User: How does a nanobody grip a surface of aromatic rings and methionines bordered by charges? The target is a DUF4864 domain-containing protein from Rhodobacterales.

Target: MRFLKILAIVAVMNPLVAQAQVGDQARAYGALERTVLGQMEAFRDGDLTAAFEFASDDIQRYFGSPEVFGMMVARGFSMVVDPEDVTFLDNRPEGRSVWQKVLVKSKSGESFVLDYELVPDSEGWKINAVLPVPASGLSA

Starting nanobody: QVQLQESGGGLVQPGGSLRLSCAASGDISRILFVGWYRQSPGKQRELVATISNLGATFHVYSVKGRFTISRENAKNAWYLQMNSLKPEDTGVYYCHALIRGRGGSWGQGTQVTVSS

Backbone model:
């Protein structure tokens, strides 16, 4: 797993130093970030069953199967299937949900900011929505 | 609440075409997906096609190339264009929306019958 946002900051052109910084960052990741990265890892591995289990009950009931869910994600959200870079931005609570903004760089070099809604359940956090964040809201 | 109303079903000959419409009313701002599901005689309701709030579409293999899901944002309406219809496409077609924070909402269905 590559943890690229801190690597870029420490980019002394030495992978070993970058790996140490990534290691500390990875150990500091919270449950929200691990949930998002876990689903991306499942997609990268082609493990659609595992990827589906990260989705909320509502999502699972809507699609009915990991295969249909996975094909929809591959067609409509391909940037989360095998991203080149993932950077976690701000998050905020909303009722029982937490919204986590995620900067994703695709293998083609295109960047996307996605707003993940995470909802709690008995097994931890589940991904309930992934919405685009308008570029105007990020140009700060 | 989101309310969904289907229209456009009917009786059509094999090889014919129909266009189903789904109009949404109520609090539609949180719709994540809209899909068309069908219930064929003696079978369970199954997904036919779905479209995300970002415009990405998926069609099940049995209808790919013949059916096209689309959305018209200005009218809060979704469509299923059904071409090259076959008797096995016969069934009740339902519009189904997944609404963030509220779960799924179903329309009442529209009958499609493909028969000579």
């Amino acid at each position: 797993m590559r943890f690229l946002k801190i690597l870029a900051i420490v980019a002394v052109m030495n992978p070993l130093v970058a790996q140490a910084q990534v290691g500390d960052q990875a150990r500091a990741y919270g449950a929200l970030e691990r949930t998002v990265l876990g689903q991306m890892e499942a997609f990268r591995d082609g493990d659609l069953t595992a990827a589906f289990e990260f989705a909320s009950d509502d999502i699972q009931r809507y699609f009915g199967s990991p295969e249909v869910f996975g094909m929809m994600v591959a067609r409509g959200f391909s940037m989360v299937v095998d991203p080149e870079d993932v950077t976690f931005l701000d998050n905020r609570p909303e009722g029982r949900s937490v919204w986590q903004k995620v900067l994703v760089k695709s293998k083609s070099g295109e960047s996307f900011v996605l707003d993940y809604e995470l909802v709690p359940d008995s097994e931890g956090w589940k991904i309930n929505a992934v919405l685009p964040v308008p570029a105007s809201g990020l140009s700060a | 609440q989101v309310q969904l109303q289907e229209s456009g079903g009917g009786l059509v000959q094999p090889g014919g075409s129909l266009r189903l419409s789904c109009a949404a009313s109520g609090d539609i701002s949180r719709i994540l997906f809209v899909g068309w599901y069908r219930q064929s005689p003696g079978k369970q309701r199954e997904l036919v096609a779905t479209i995300s709030n970002l415009g990405a579409t998926f069609h099940v293999y049995s209808v790919k190339g013949r059916f096209t899901i689309s959305r018209e944002n200005a009218k809060n309406a979704w469509y299923l264009q059904m071409n090259s219809l076959k008797p096995e496409d016969t069934g009740v077609y339902y519009c189904h929306a997944l609404i963030r924070g509220r779960g799924g909402s179903w329309g009442q269905g529209t009958q499609v019958t493909v028969s000579s």

Reply: It has to cover greasy side chains while accommodating the polar groups among them. Here, CDR1 and CDR2 meet the target's helical Y62, F63 and M72, while CDR3 reaches its strand residues W99 and E117. Numbering is sequential along each chain, and changes are always in the binder. Structures and binding effects alike are computed by a model, not measured.

User: What does G101->A do?

Reply: It is expected to hurt. This CDR3 glycine grazes target N128, and alanine also brushes target D58. These faint contacts explain little; the loop may prefer glycine's flexibility.

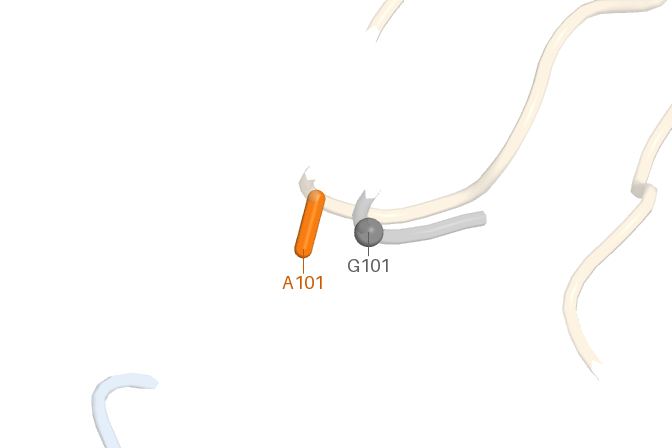
G101->A, with no target residue near enough to draw; close-ups show old side chains gray, new ones orange and target residues blue. Here and below, any dashes link polar atoms that lie close in one sampled model; the description keeps to bonds found in a majority of the models.

User: And F33->M + A56->L?

Reply: This candidate ranks far lower, with no reliable pose. In the baseline, CDR1's F33 rests against target Y62, F63 and M72, and CDR2's A56 against target G76. Losing the ring or crowding the glycine could each be responsible.

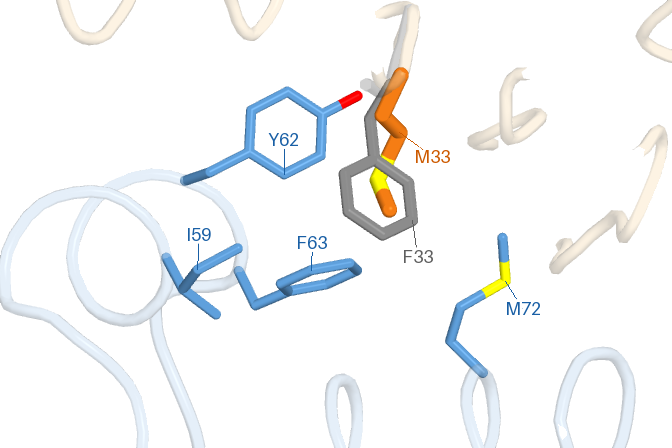
F33->M, overlaid on the earlier pose, with target I59, Y62, F63 and M72.

User: What about L54->F + I99->S?

Reply: The pair is predicted to be very helpful and becomes the baseline. Either residue at CDR2 position 54 touches target F77 and P132, and neither at CDR3 position 99 holds a steady contact. The contacts leave the gain unexplained, and neither change can claim it alone.

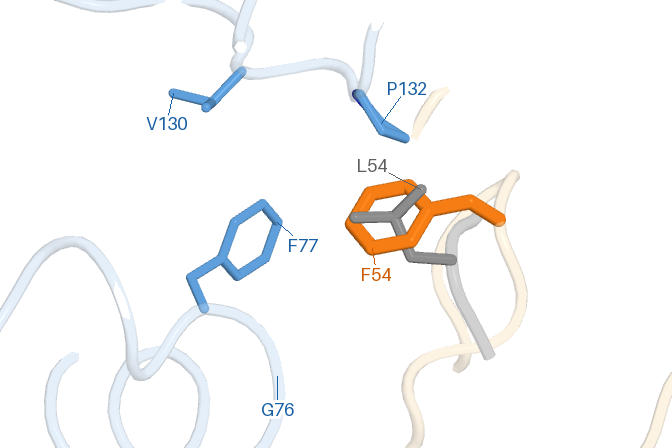
L54->F with target G76, F77, V130 and P132.

User: How does F33->L + F58->Y fare?

Reply: It is far inferior by the score, and its placement is uncertain. Leucine removes the ring at 33, while tyrosine adds a hydroxyl where CDR2's F58 meets the nonpolar target V68, M71 and M72. Either might fit poorly.

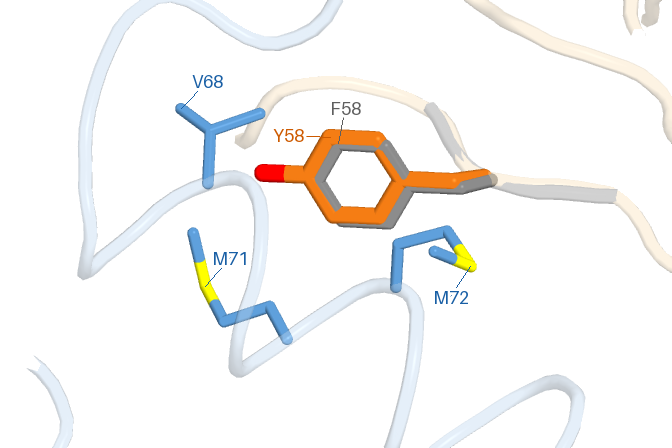
F58->Y, overlaid on the earlier pose, with target V68, M71 and M72.

User: And L32->A + F54->L?

Reply: Together they are expected to hurt badly, leaving no dependable pose. Both shrink hydrophobic side chains: CDR1's L32 against target A129, and F54 against target F77 and P132. Their effects cannot be separated here.

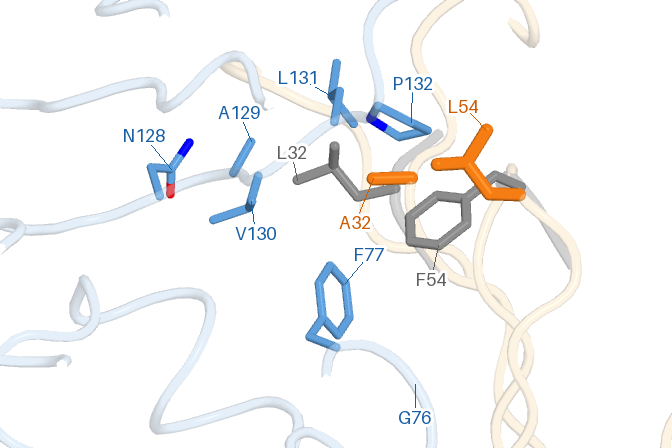
L32->A + F54->L, overlaid on the earlier pose, with target G76, F77 and N128 through P132.

User: What of L98->I + R100->E?

Reply: This ranks far lower, without a settled pose. In CDR3, L98 nestles against target D58, I59 and Y62, while R100 lies on target W99 and forms salt bridges with target E94 and E117. Glutamate could repel those acids, and isoleucine's branching could disturb the packing.

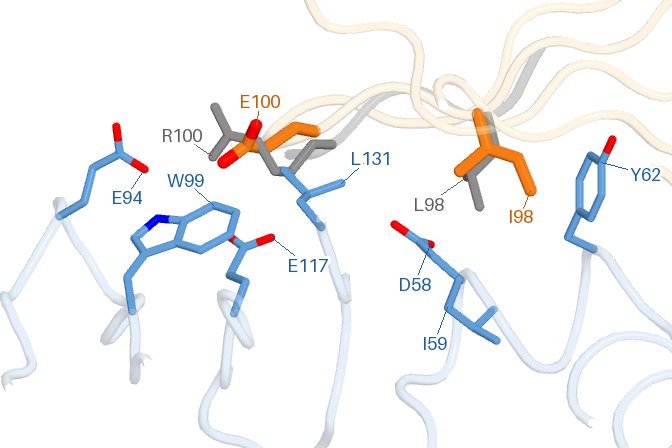
L98->I + R100->E, overlaid on the earlier pose, with target D58, I59, Y62, E94, W99, E117 and L131.

User: How about F54->D + F58->L?

Reply: They are predicted to be very harmful, and no convincing complex emerges. Aspartate brings charge to the greasy target F77 and P132, plausibly at a cost, while leucine reshapes the contact with target V68, M71 and M72.

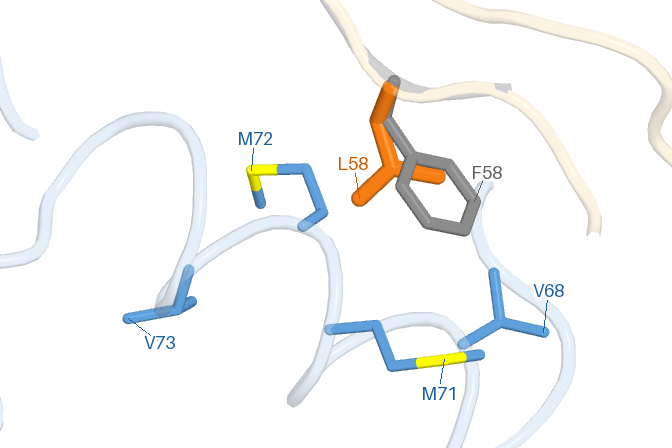
F58->L, overlaid on the earlier pose, with target V68, M71, M72 and V73.

User: What does R100->Y do?

Reply: It is predicted to be harmless, ranking about level, so the baseline stays. Tyrosine gives up both salt bridges but keeps target W99 and reaches target L131. Binder F54 also gains that leucine, while binder F58 loses target M72. New packing may offset the lost charge pairing.

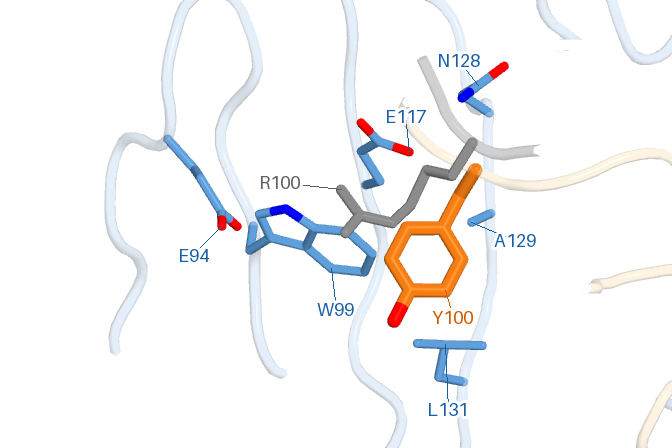
R100->Y with target E94, W99, E117, N128, A129 and L131.

User: And F54->L + F58->A?

Reply: This candidate ranks higher and is carried forward. L54 keeps target P132 but loses F77; A58 keeps target M71 and M72 but loses V68. Binder S52 gains target M72, binder T57 makes a backbone hydrogen bond with target R75, and binder K64 no longer sits near that like charge, although binder L98 loses target I59. Smaller side chains may let CDR2 settle differently. Leucine's acceptability here also casts suspicion on L32->A in the earlier pair.

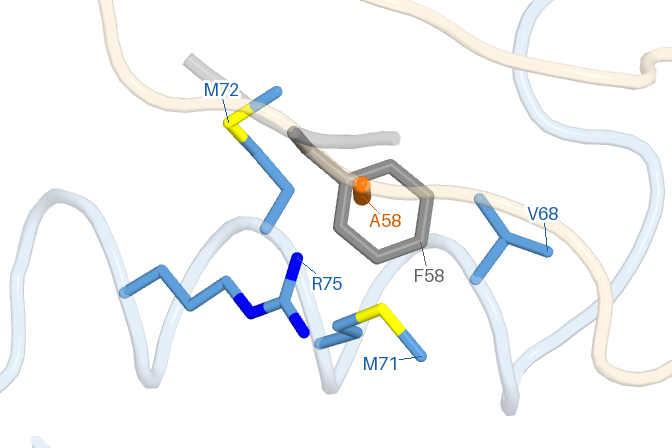
F58->A with target V68, M71, M72 and R75.

User: What about A58->P + L98->F?

Reply: It is far inferior by the score. Proline keeps alanine's contacts with target M71 and M72, and phenylalanine adds target D58 and I59 to leucine's contact with Y62. Extra contact need not mean better fit: proline's backbone constraint or the ring's bulk may introduce strain.

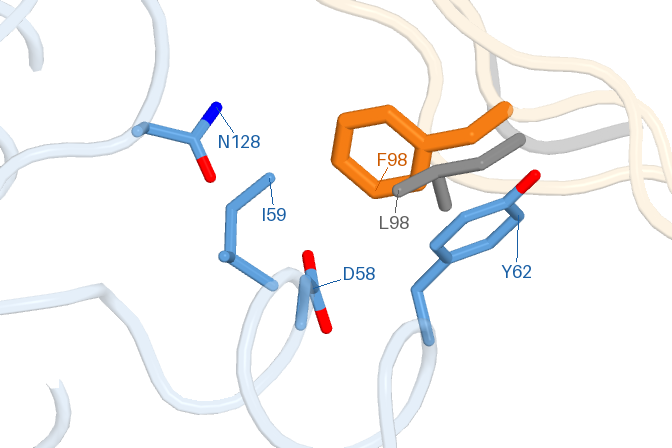
L98->F with target D58, I59, Y62 and N128.

User: And F33->W + V34->F?

Reply: These are expected to hurt greatly, and the pose becomes unreliable. F33 lies against target Y62, F63 and M72, and V34 hydrogen-bonds to that tyrosine through its backbone. Enlarging either could distort this part of CDR1.

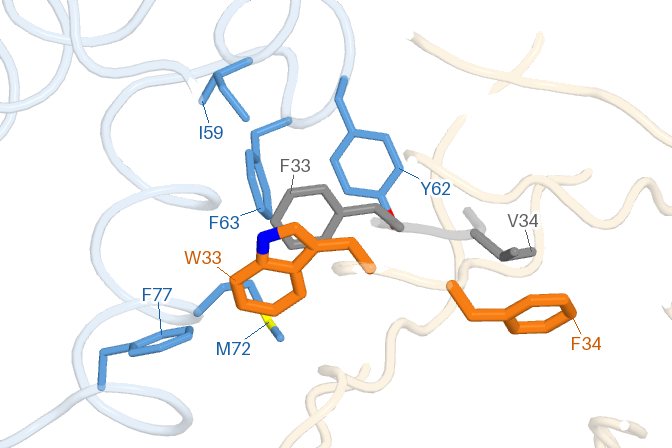
F33->W + V34->F with target I59, Y62, F63, M72 and F77.

User: How does T50->R fare?

Reply: It ranks far lower, with no trustworthy pose. CDR2's T50 both touches target Y62 and hydrogen-bonds to it. A long, charged arginine probably cannot fit where the compact threonine sits.

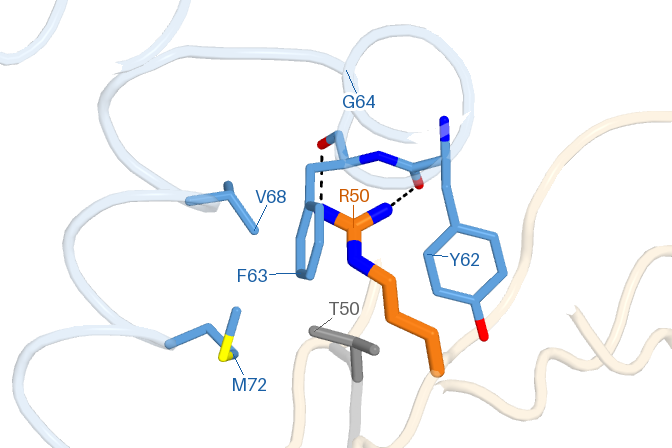
T50->R with target Y62, F63, G64, V68 and M72.

User: What of F33->I + H59->Y?

Reply: The pair is predicted to be very harmful, with no clear placement. Isoleucine removes the ring beside target Y62, F63 and M72, while tyrosine enlarges CDR2's H59 against target M71. Position 33 looks sensitive, though its changes always come with another.

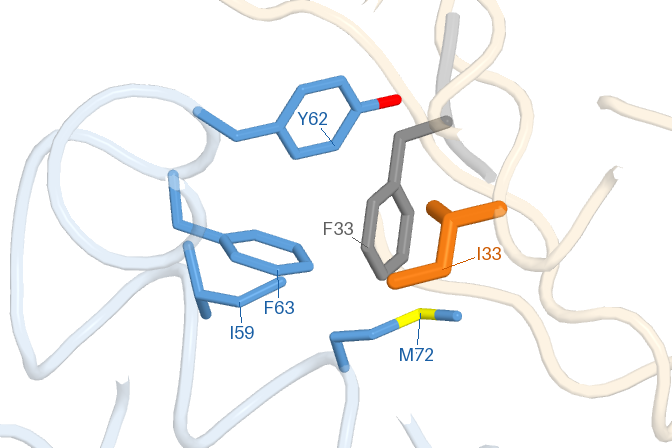
F33->I with target I59, Y62, F63 and M72.

User: What does R100->Y do on this baseline?

Reply: Here it is superior by the score and is kept. In this baseline, arginine touches only target W99, without its earlier salt bridges. Tyrosine holds W99 and adds target L131, so it seems to gain packing with no charge pairing left to sacrifice.

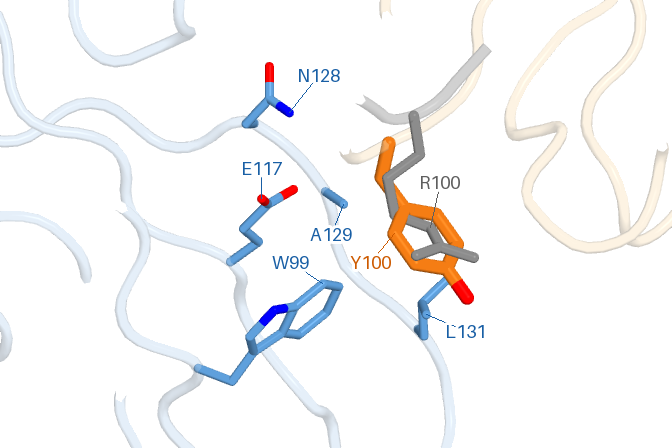
R100->Y with target W99, E117, N128, A129 and L131.

User: And T50->D?

Reply: It is expected to hurt severely, leaving the pose unresolved. Threonine offers target Y62 a hydrogen bond and nonpolar contact. Aspartate is compact too, but like arginine it is charged, which suggests this spot tolerates charge poorly.

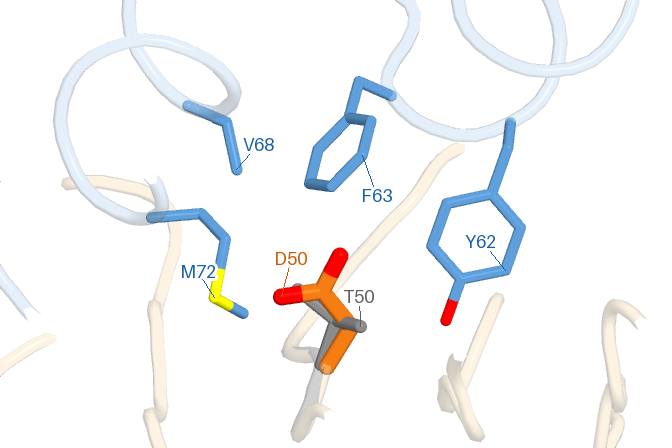
T50->D, overlaid on the earlier pose, with target Y62, F63, V68 and M72.

User: How about L32->I + G101->L?

Reply: This ranks lower. Leucine's packing on target A129 gives way to isoleucine's glancing contacts with target I59, N128, A129 and L131. Position 101 goes from brushing target E117 and N128 to brushing E94 and E117, and binder L98 loses target D58. Looser packing or a stiffer CDR3 could be the cause.

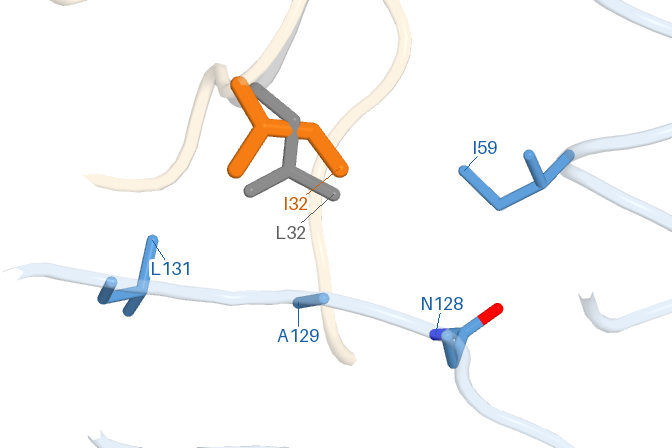
L32->I with target I59, N128, A129 and L131.

User: Which design comes out best overall?

Reply: The one carrying F58->A + I99->S + R100->Y, with position 54 back at leucine. It ranks far higher than the start and has a confidently predicted interface.

Final nanobody: QVQLQESGGGLVQPGGSLRLSCAASGDISRILFVGWYRQSPGKQRELVATISNLGATAHVYSVKGRFTISRENAKNAWYLQMNSLKPEDTGVYYCHALSYGRGGSWGQGTQVTVSS

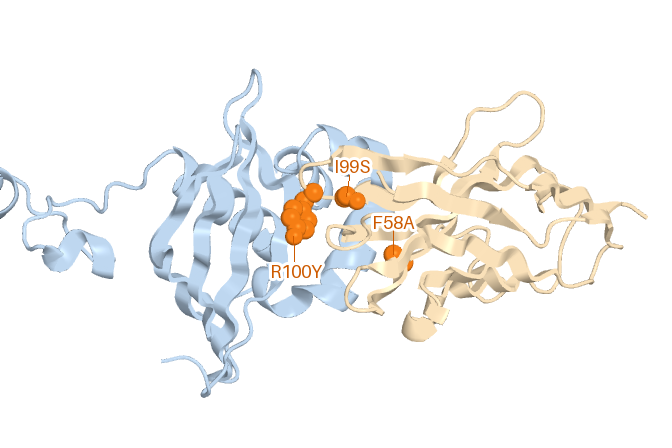
The final complex, with the target pale blue, the binder pale orange and side chains differing from the start as orange spheres.

User: So what does this target want from a binder?

Reply: The predictions favor a close fit around target Y62. Binder F33, H96 and L98 pack against it, while V34, G35, Y37 and T50 supply hydrogen bonds. They favor keeping phenylalanine at 33, leucine at 32 and 98, and flexible glycine at 101, though the evidence for the first three comes from paired changes.

At the edges, they favor small alanine at 58 against target M71 and M72, a hydrophobic residue at 54 against target P132, and tyrosine at 100 against target W99 and L131, where its benefit depends on the surrounding design. Serine at 99 is retained without a contact to explain it.

They disfavor charge at 50 and, less certainly, acids at 54 or 100, proline at 58 and extra bulk around target Y62.